# Substitutions in a minibinder against a Zf-HC2 domain-containing protein

The starting design is a 92-residue, three-helix minibinder modelled against a Zf-HC2 domain-containing protein from Bdellovibrionota, possibly a single domain of it. Every structure and outcome here is predicted, and none comes from a measurement.

Target sequence: MANFTDLELLILEKESVTCADVDALTYEYVEGELSESIRGRLDTHICSCEYCQENLWAYRETISLARELRDELQPVPTRVKQNLRKALNERLGLSLPLGDS

Starting design: SPVKNEEDFAEFVERQLEALFSNYLKKKLSKEEIKKVAKSVAMITAKILKRVLKNEGSEAAYMSEKEIQEKLEEIYQEMLDELIEYEEEKKQ

Co-folded model of the target and the binder:
């Protein structure tokens, strides 16, 4: 028997699915990790929602980008990686090591 | 493997940057297109970070998912701008 998360259980009880519900389950929806009943509820909304269709497209493109080019990916320069880690620490409050100085 | 901690998260973000930049370099996506995709990548990235921070009890766990997404959108756009400028300077 499938175990539903608290969010999935709430969706089963709602009369209609919202964009927020789709956003919260985007990963599971695209990766095929939802039960048929939950997926069907999301499909009903997605079928008529251009916002959700576009976001799902973007998610699929993100996965496809990395998978399609795995052996051909160009590494990001070290300076940019360090700037990224600085930004993550400063703006999101993380505690990442900044690597070589 | 799943993103479990801050280091895994940083590596995830770096890989997304590599993918976006490589698609720009290979002319599969235009400058405008990678920036549009980066906004949606930021949405997914915010969900991942929220999950990681919840597990670790981090101070940033008090930020809403939307606030995290907005910060990540800015970060992705800025890093992509740096990468594109670096590449364009090489062609002069």
């Amino acid at each position: 028997m499938a175990n539903f998360t608290d969010l999935e259980l709430l969706i089963l009880e709602k009369e209609s699915v919202t964009c927020a519900d789709v956003d919260a389950l985007t990963y599971e929806y695209v990766e095929g990790e939802l039960s048929e009943s939950i997926r069907g509820r999301l499909d009903t909304h997605i079928c008529s929602c251009e916002y959700c269709q576009e976001n799902l497209w973007a998610y699929r493109e993100t996965i496809s980008l990395a998978r399609e080019l795995r052996d051909e990916l160009q590494p990001v320069p070290t300076r940019v990686k360090q700037n990224l880690r600085k930004a993550l620490n400063e703006r999101l409050g993380l505690s990442l090591p900044l690597g070589d100085s | 493997s799943p993103v479990k901690n801050e280091e895994d998260f940083a590596e995830f973000v770096e890989r997304q940057l590599e993918a976006l930049f490589s698609n720009y370099l290979k002319k599969k996506l235009s400058k405008e297109e990678i920036k549009k995709v980066a906004k949606s990548v930021a949405m997914i990235t915010a969900k991942i970070l929220k999950r990681v921070l919840k597990n670790e009890g981090s101070e940033a766990a008090y930020m809403s998912e939307k606030e995290i997404q907005e910060k990540l959108e800015e970060i992705y756009q800025e890093m992509l701008d740096e990468l594109i400028e670096y590449e364009e300077e090489k062609k002069q």

Target residues are always labelled as such; all others belong to the binder. Helices 1 and 3 flank the target helix bearing Val80, Leu84, Leu88 and Leu92, covering its nonpolar face with Phe9, Val13, Leu72, Ile75 and Met79. Around this patch, Glu7 and Glu14 form salt bridges with target Arg85, Glu78 with target Arg91, and Glu82 with target Arg79. Helix 2 rests Val37, Ser40, Val41 and Ile44 on another target helix, between target Trp57 and Thr62.

## 1. Valine in place of Ile44

The score does not separate this substitution from the starting design, which remains the incumbent. Both side chains rest on target Tyr59, so the extra carbon of isoleucine appears dispensable.

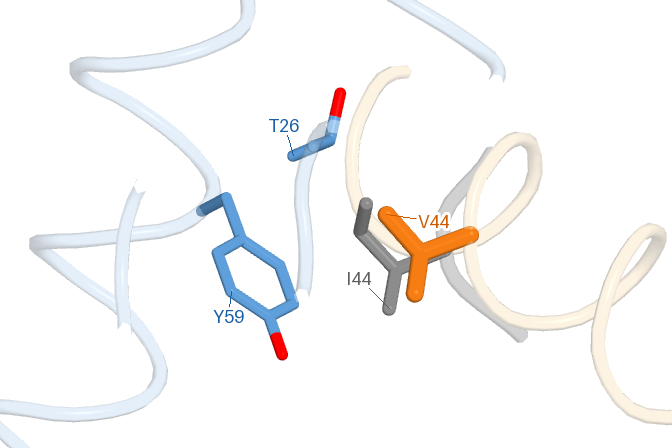
Valine in place of Ile44 near target Thr26 and Tyr59, with the old side chain gray, the new one orange and target residues blue. Here and below, any dashes link polar atoms that lie close in one sampled model; the text follows the consensus of the predictions, so the two can differ.

## 2. Tyrosine in place of Leu83

This variant is about level by the score and is not kept. Leu83, on helix 3, covers target Val76, Pro77 and Val80, whereas tyrosine keeps only the proline. Glu89 gains a salt bridge with target Arg79, while helix 2 loses contacts with target Trp57 and Ala58. The gains and losses may cancel.

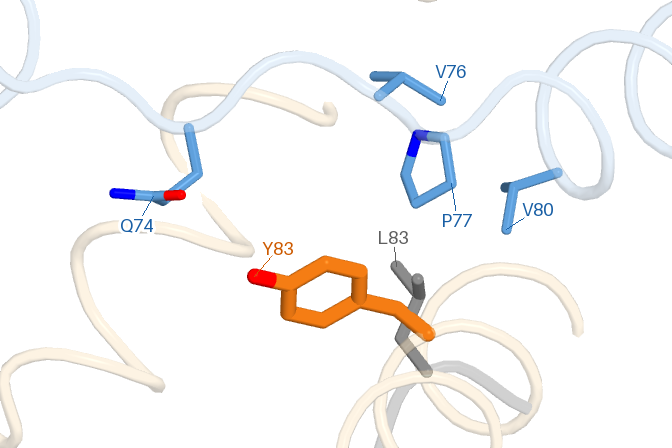
Tyrosine in place of Leu83, with target Gln74, Val76, Pro77 and Val80.

## 3. Glutamine in place of Leu53

By the score little changes, and the incumbent stays. Leu53, on helix 2, only grazes target Leu94, as does glutamine. So marginal a contact probably has little need of a nonpolar side chain.

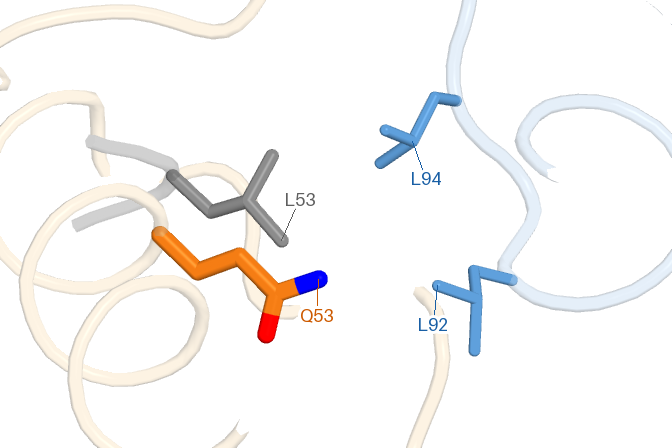
Glutamine in place of Leu53, with target Leu92 and Leu94.

## 4. Isoleucine in place of Glu6, arginine in place of Asn23

The pair is far inferior by the score and is dropped. In the incumbent's helix 1, Glu6 lies against target Leu94 and hydrogen-bonds to the backbone of target Ser95, while Asn23 touches target Leu65. The variant cannot be placed reliably on the target, so its contacts offer no explanation, and neither substitution can be singled out.

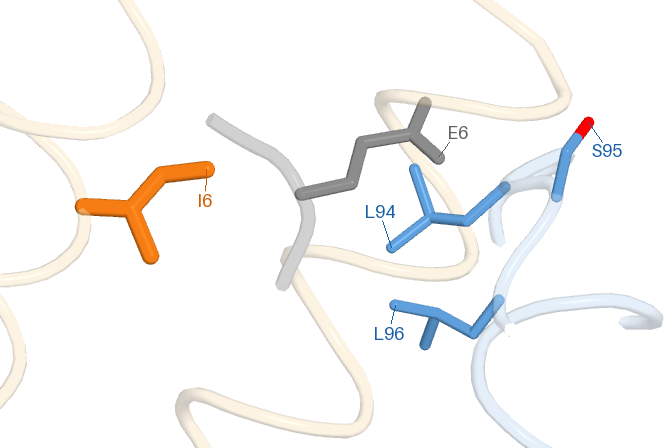
Isoleucine in place of Glu6, overlaid on the incumbent's pose, with target Leu94, Ser95 and Leu96.

## 5. Alanine in place of Val41, lysine in place of Leu83

This step is inferior by the score, leaving the incumbent unchanged. Val41 sits against target Thr62, which alanine scarcely reaches. Lysine holds none of the leucine's contacts with target Val76, Pro77 and Val80, and nearby Met79 loses target Val80. Thinner nonpolar packing at either site could be responsible.

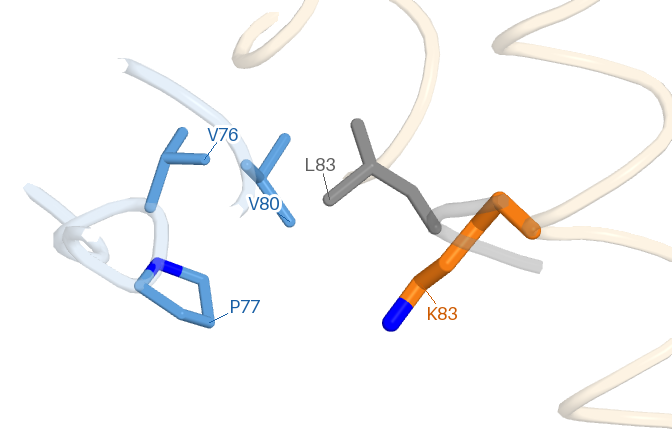
Lysine in place of Leu83, with target Val76, Pro77 and Val80.

## 6. Tyrosine in place of Leu29, valine in place of Lys31

Superior by the score, this variant becomes the incumbent. Leu29, in the loop before helix 2, has no lasting contact with the target. Tyrosine lies against target Trp57 and Glu61 and hydrogen-bonds to the glutamate, a mixed surface that suits an aromatic ring with a polar tip. Lys28 also gains a salt bridge with target Glu61, and Asn23 a hydrogen bond to target Glu68.

Neither lysine nor valine at position 31 engages the target consistently. Tyrosine is thus the more visible change, but the step does not separate their contributions.

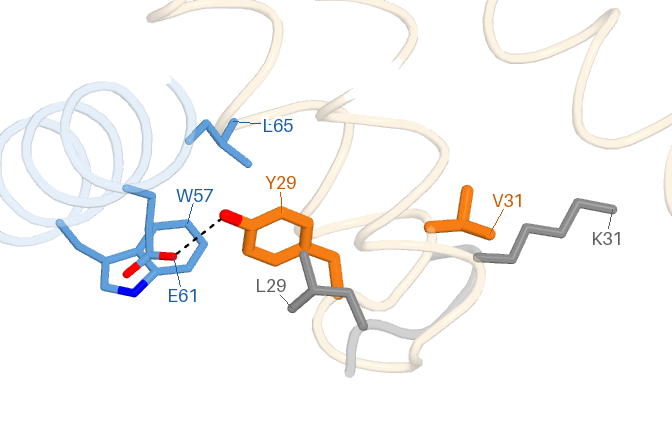
Tyrosine in place of Leu29 and valine in place of Lys31, with target Trp57, Glu61 and Leu65.

## 7. Methionine in place of Glu6, lysine in place of Leu17

The pair roughly ties the new incumbent by the score and is not adopted. Methionine trades the glutamate's contacts with target Leu94 and Ser95 for target Leu96. Leu17 only brushes target Val76, Val80 and Leu84, while lysine settles against the last of these, presumably through its hydrocarbon stem. Elsewhere, helix 1 gains some contacts and sheds others, including the Glu7 salt bridge, in what looks like an even exchange.

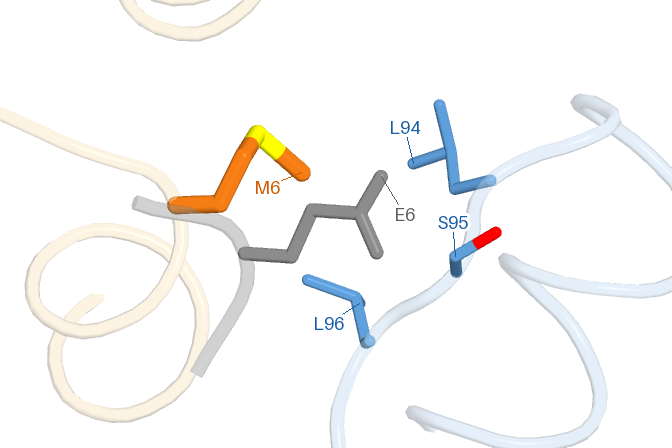
Methionine in place of Glu6, with target Leu94, Ser95 and Leu96.

## 8. Proline in place of Glu59

The score is essentially unmoved, so Glu59 stays. This loop residue just skims target Gly93, and proline makes no persistent contact. There seems to be little at the interface to lose here.

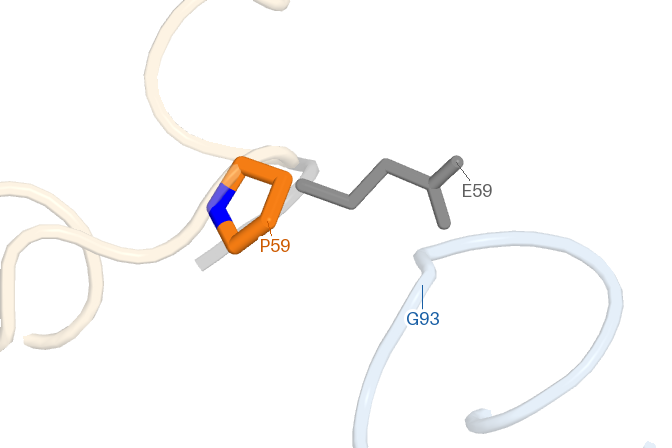
Proline in place of Glu59, with target Gly93.

## 9. Arginine in place of Lys71

Arginine is neither superior nor inferior by the score, and lysine is retained. Both lie against target Leu92 from helix 3. Arginine adds a hydrogen bond to the backbone of target Arg91, which may do little more than replace a bond to water.

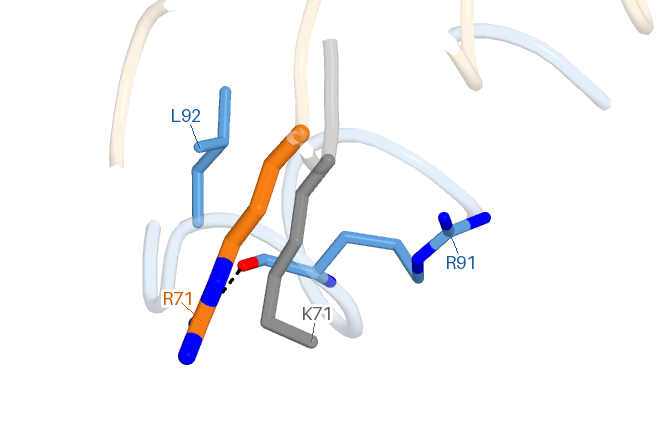
Arginine in place of Lys71, with target Arg91 and Leu92.

## 10. Aspartate in place of Val41, tyrosine in place of Met79

By the score this combination is inferior, and it is discarded. Aspartate still meets target Thr62, but neighboring Ser40 loses its hydrogen bond to that threonine. Tyrosine keeps the methionine's contacts with target Val80 and Leu84 but not target Asn83, and Ile75 loses target Leu88. A charge in a packed site, a rigid ring replacing a flexible chain, or both may account for the decline.

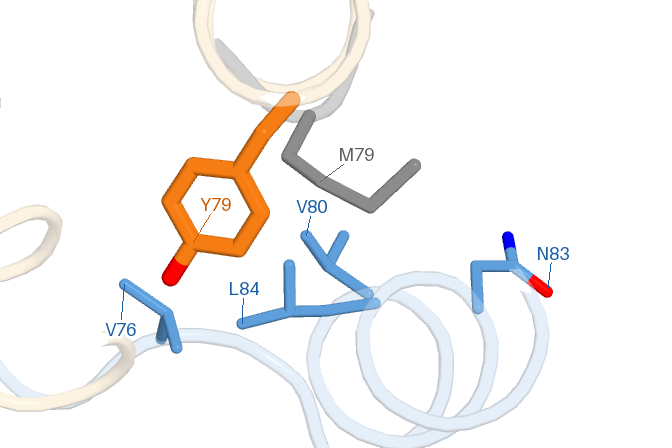
Tyrosine in place of Met79, with target Val76, Val80, Asn83 and Leu84.

## 11. Methionine in place of Glu33, phenylalanine in place of Glu78

The incumbent holds, as the variant is inferior by the score. Methionine touches target Trp57, as Glu33 does. Phenylalanine gives up the salt bridge with target Arg91 and finds no stable partner. Polar links to target Glu61, Thr62 and Glu68 also disappear. These losses plausibly matter, though neither substitution is tested alone.

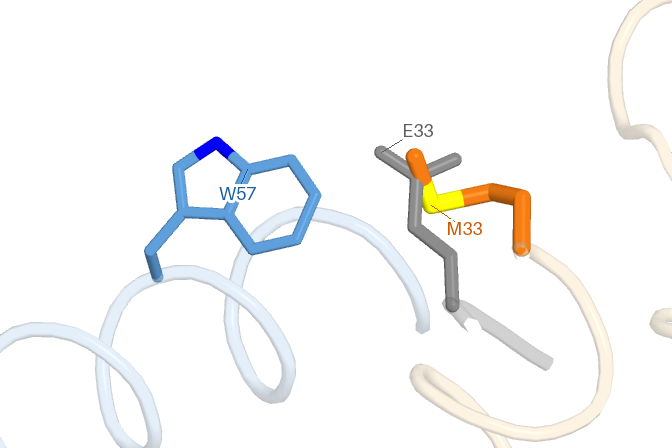
Methionine in place of Glu33, with target Trp57.

## 12. Phenylalanine in place of Leu17

This single substitution proves inferior by the score and is not kept. The ring meets target Leu84 more fully than leucine does, yet Met79 loses target Val80 and Ser40 loses target Ala58. Since flexible lysine is tolerated here within the pair of step 7, the likelier problem is rigid bulk disturbing the fit.

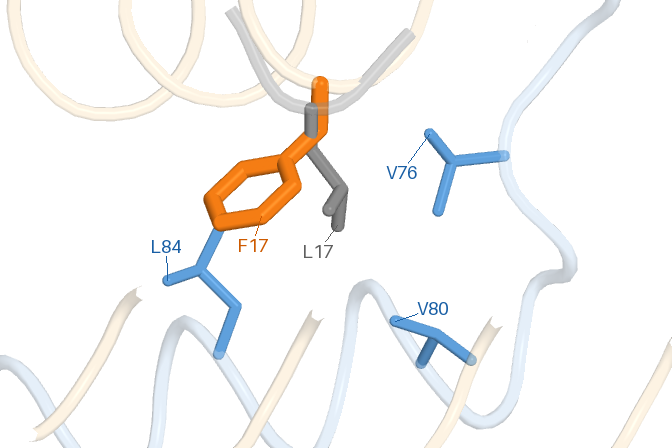
Phenylalanine in place of Leu17, with target Val76, Val80 and Leu84.

## 13. Threonine in place of Met63, glutamate in place of Ile75

Together these are inferior by the score and are set aside. Threonine loses the contact that Met63 makes from its loop to target Leu92. Ile75 spans target Ala87, Leu88, Arg91 and Leu92; glutamate lets go of both leucines and bridges to the arginine, while Glu78 loses its own bridge there. The pair appears to sacrifice nonpolar packing while merely relocating that charge interaction.

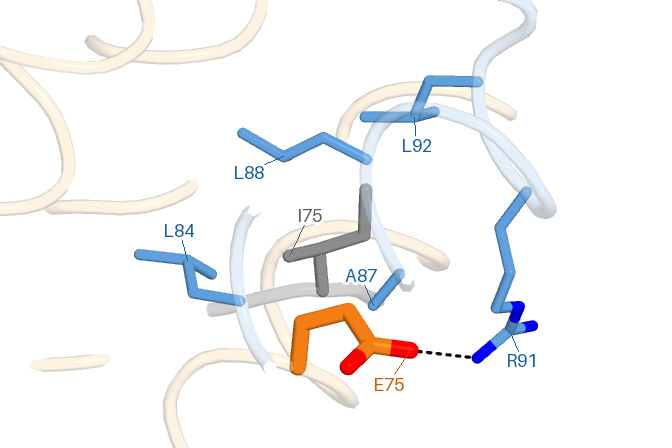
Glutamate in place of Ile75, with target Leu84, Ala87, Leu88, Arg91 and Leu92.

## 14. Methionine in place of Gln16

Methionine is superior by the score and joins Tyr29 and Val31 in the incumbent. Gln16, on helix 1, has no consistent target partner, whereas methionine reaches target Leu69. Phe12 now meets the same leucine, and Arg15 hydrogen-bonds to the backbone of target Asp71. Further along the helix, Ser22 and Leu25 release target Gln74, and Asn23 releases target Leu65. The new nonpolar cluster apparently outweighs those losses.

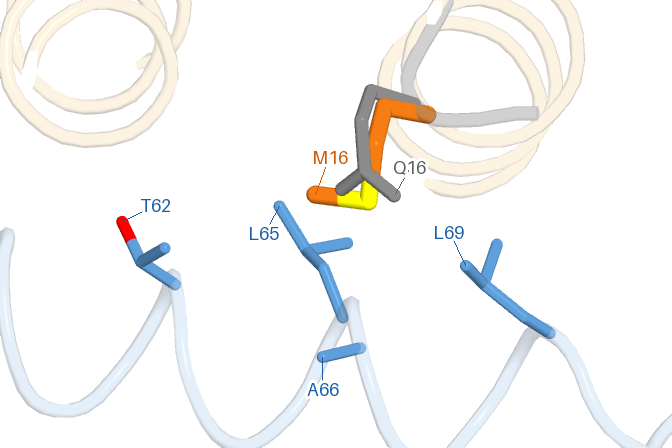
Methionine in place of Gln16, with target Thr62, Leu65, Ala66 and Leu69.

## 15. Arginine in place of Lys71

On the Met16 incumbent, this substitution makes no clear difference by the score and is not adopted. Lysine rests on target Arg91 and Leu92. Arginine keeps the leucine contact and bonds to the backbone of target Arg91, with no more benefit than in step 9.

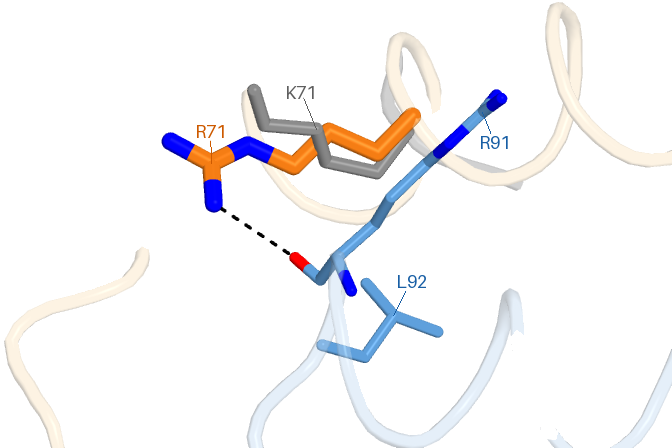
Arginine in place of Lys71, beside target Arg91 and Leu92.

## 16. Arginine in place of Lys47

Variant and incumbent are comparable by the score, so Lys47 remains. Neither side chain at this helix 2 position maintains contact with the target, and the charge is conserved, which probably explains the indifference.

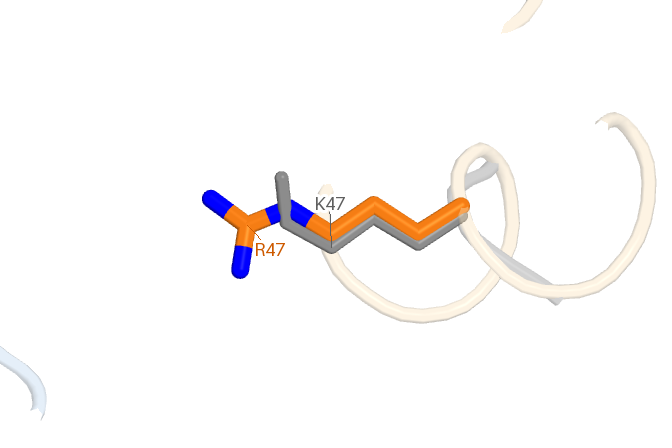
Arginine in place of Lys47, with no target residue near enough to draw.

## 17. Histidine in place of Glu14, isoleucine in place of Lys71

The result is about even by the score, and the incumbent stands. Histidine keeps the glutamate's contact with target Lys81 but loses target Leu84 and the salt bridge to target Arg85. Isoleucine, like lysine, lies against target Arg91 and Leu92. Glu7 also pairs with target Arg85, which may soften the loss.

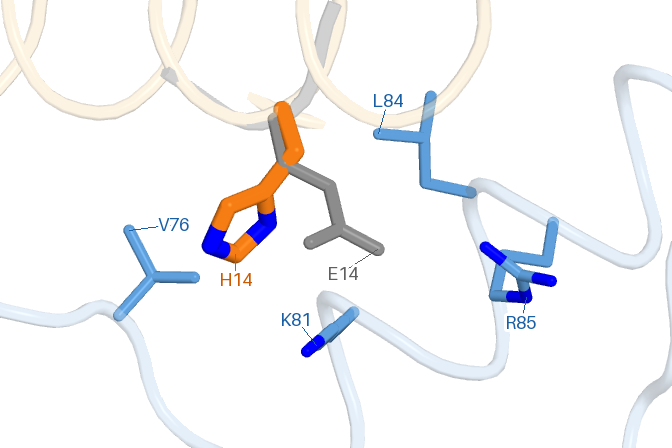
Histidine in place of Glu14, with target Val76, Lys81, Leu84 and Arg85.

## The final design and what the target wants

The best design comes from step 14. It carries methionine in place of Gln16, tyrosine in place of Leu29 and valine in place of Lys31. It is far superior to the start by the score, and its interface is predicted with confidence.

Final design: SPVKNEEDFAEFVERMLEALFSNYLKKKYSVEEIKKVAKSVAMITAKILKRVLKNEGSEAAYMSEKEIQEKLEEIYQEMLDELIEYEEEKKQ

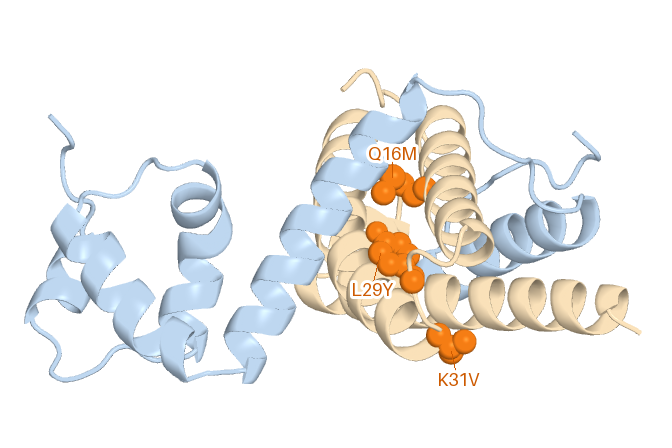
The final complex, with the target pale blue, the binder pale orange and side chains that differ from the start as orange spheres.

The predictions favor keeping the original nonpolar interface and extending it over the target helix that carries Trp57 to Leu69. The clearest evidence is for a flexible nonpolar side chain, methionine, at position 16 against target Leu69. Tyrosine at 29, offering a ring and a hydroxyl to target Trp57 and Glu61, is also favored, though tested only alongside Val31.

The models further support nonpolar side chains at 41 for target Thr62, at 63 and 75 for the target Leu88 and Leu92 patch, and at 79 and 83 around target Val80, with glutamate at 78 for target Arg91. That evidence comes from paired substitutions, so the weight of each position is uncertain. Positions 44, 47, 53, 59 and 71 accept the replacements tried without gain.

The predictions disfavor phenylalanine at 17, pairs that put charge at 41, 75 or 83 or an aromatic ring at 78 or 79, and above all Ile6 combined with Arg23. They favor new contacts from previously idle positions, while an extra hydrogen bond or salt bridge does not by itself assure stronger predicted binding.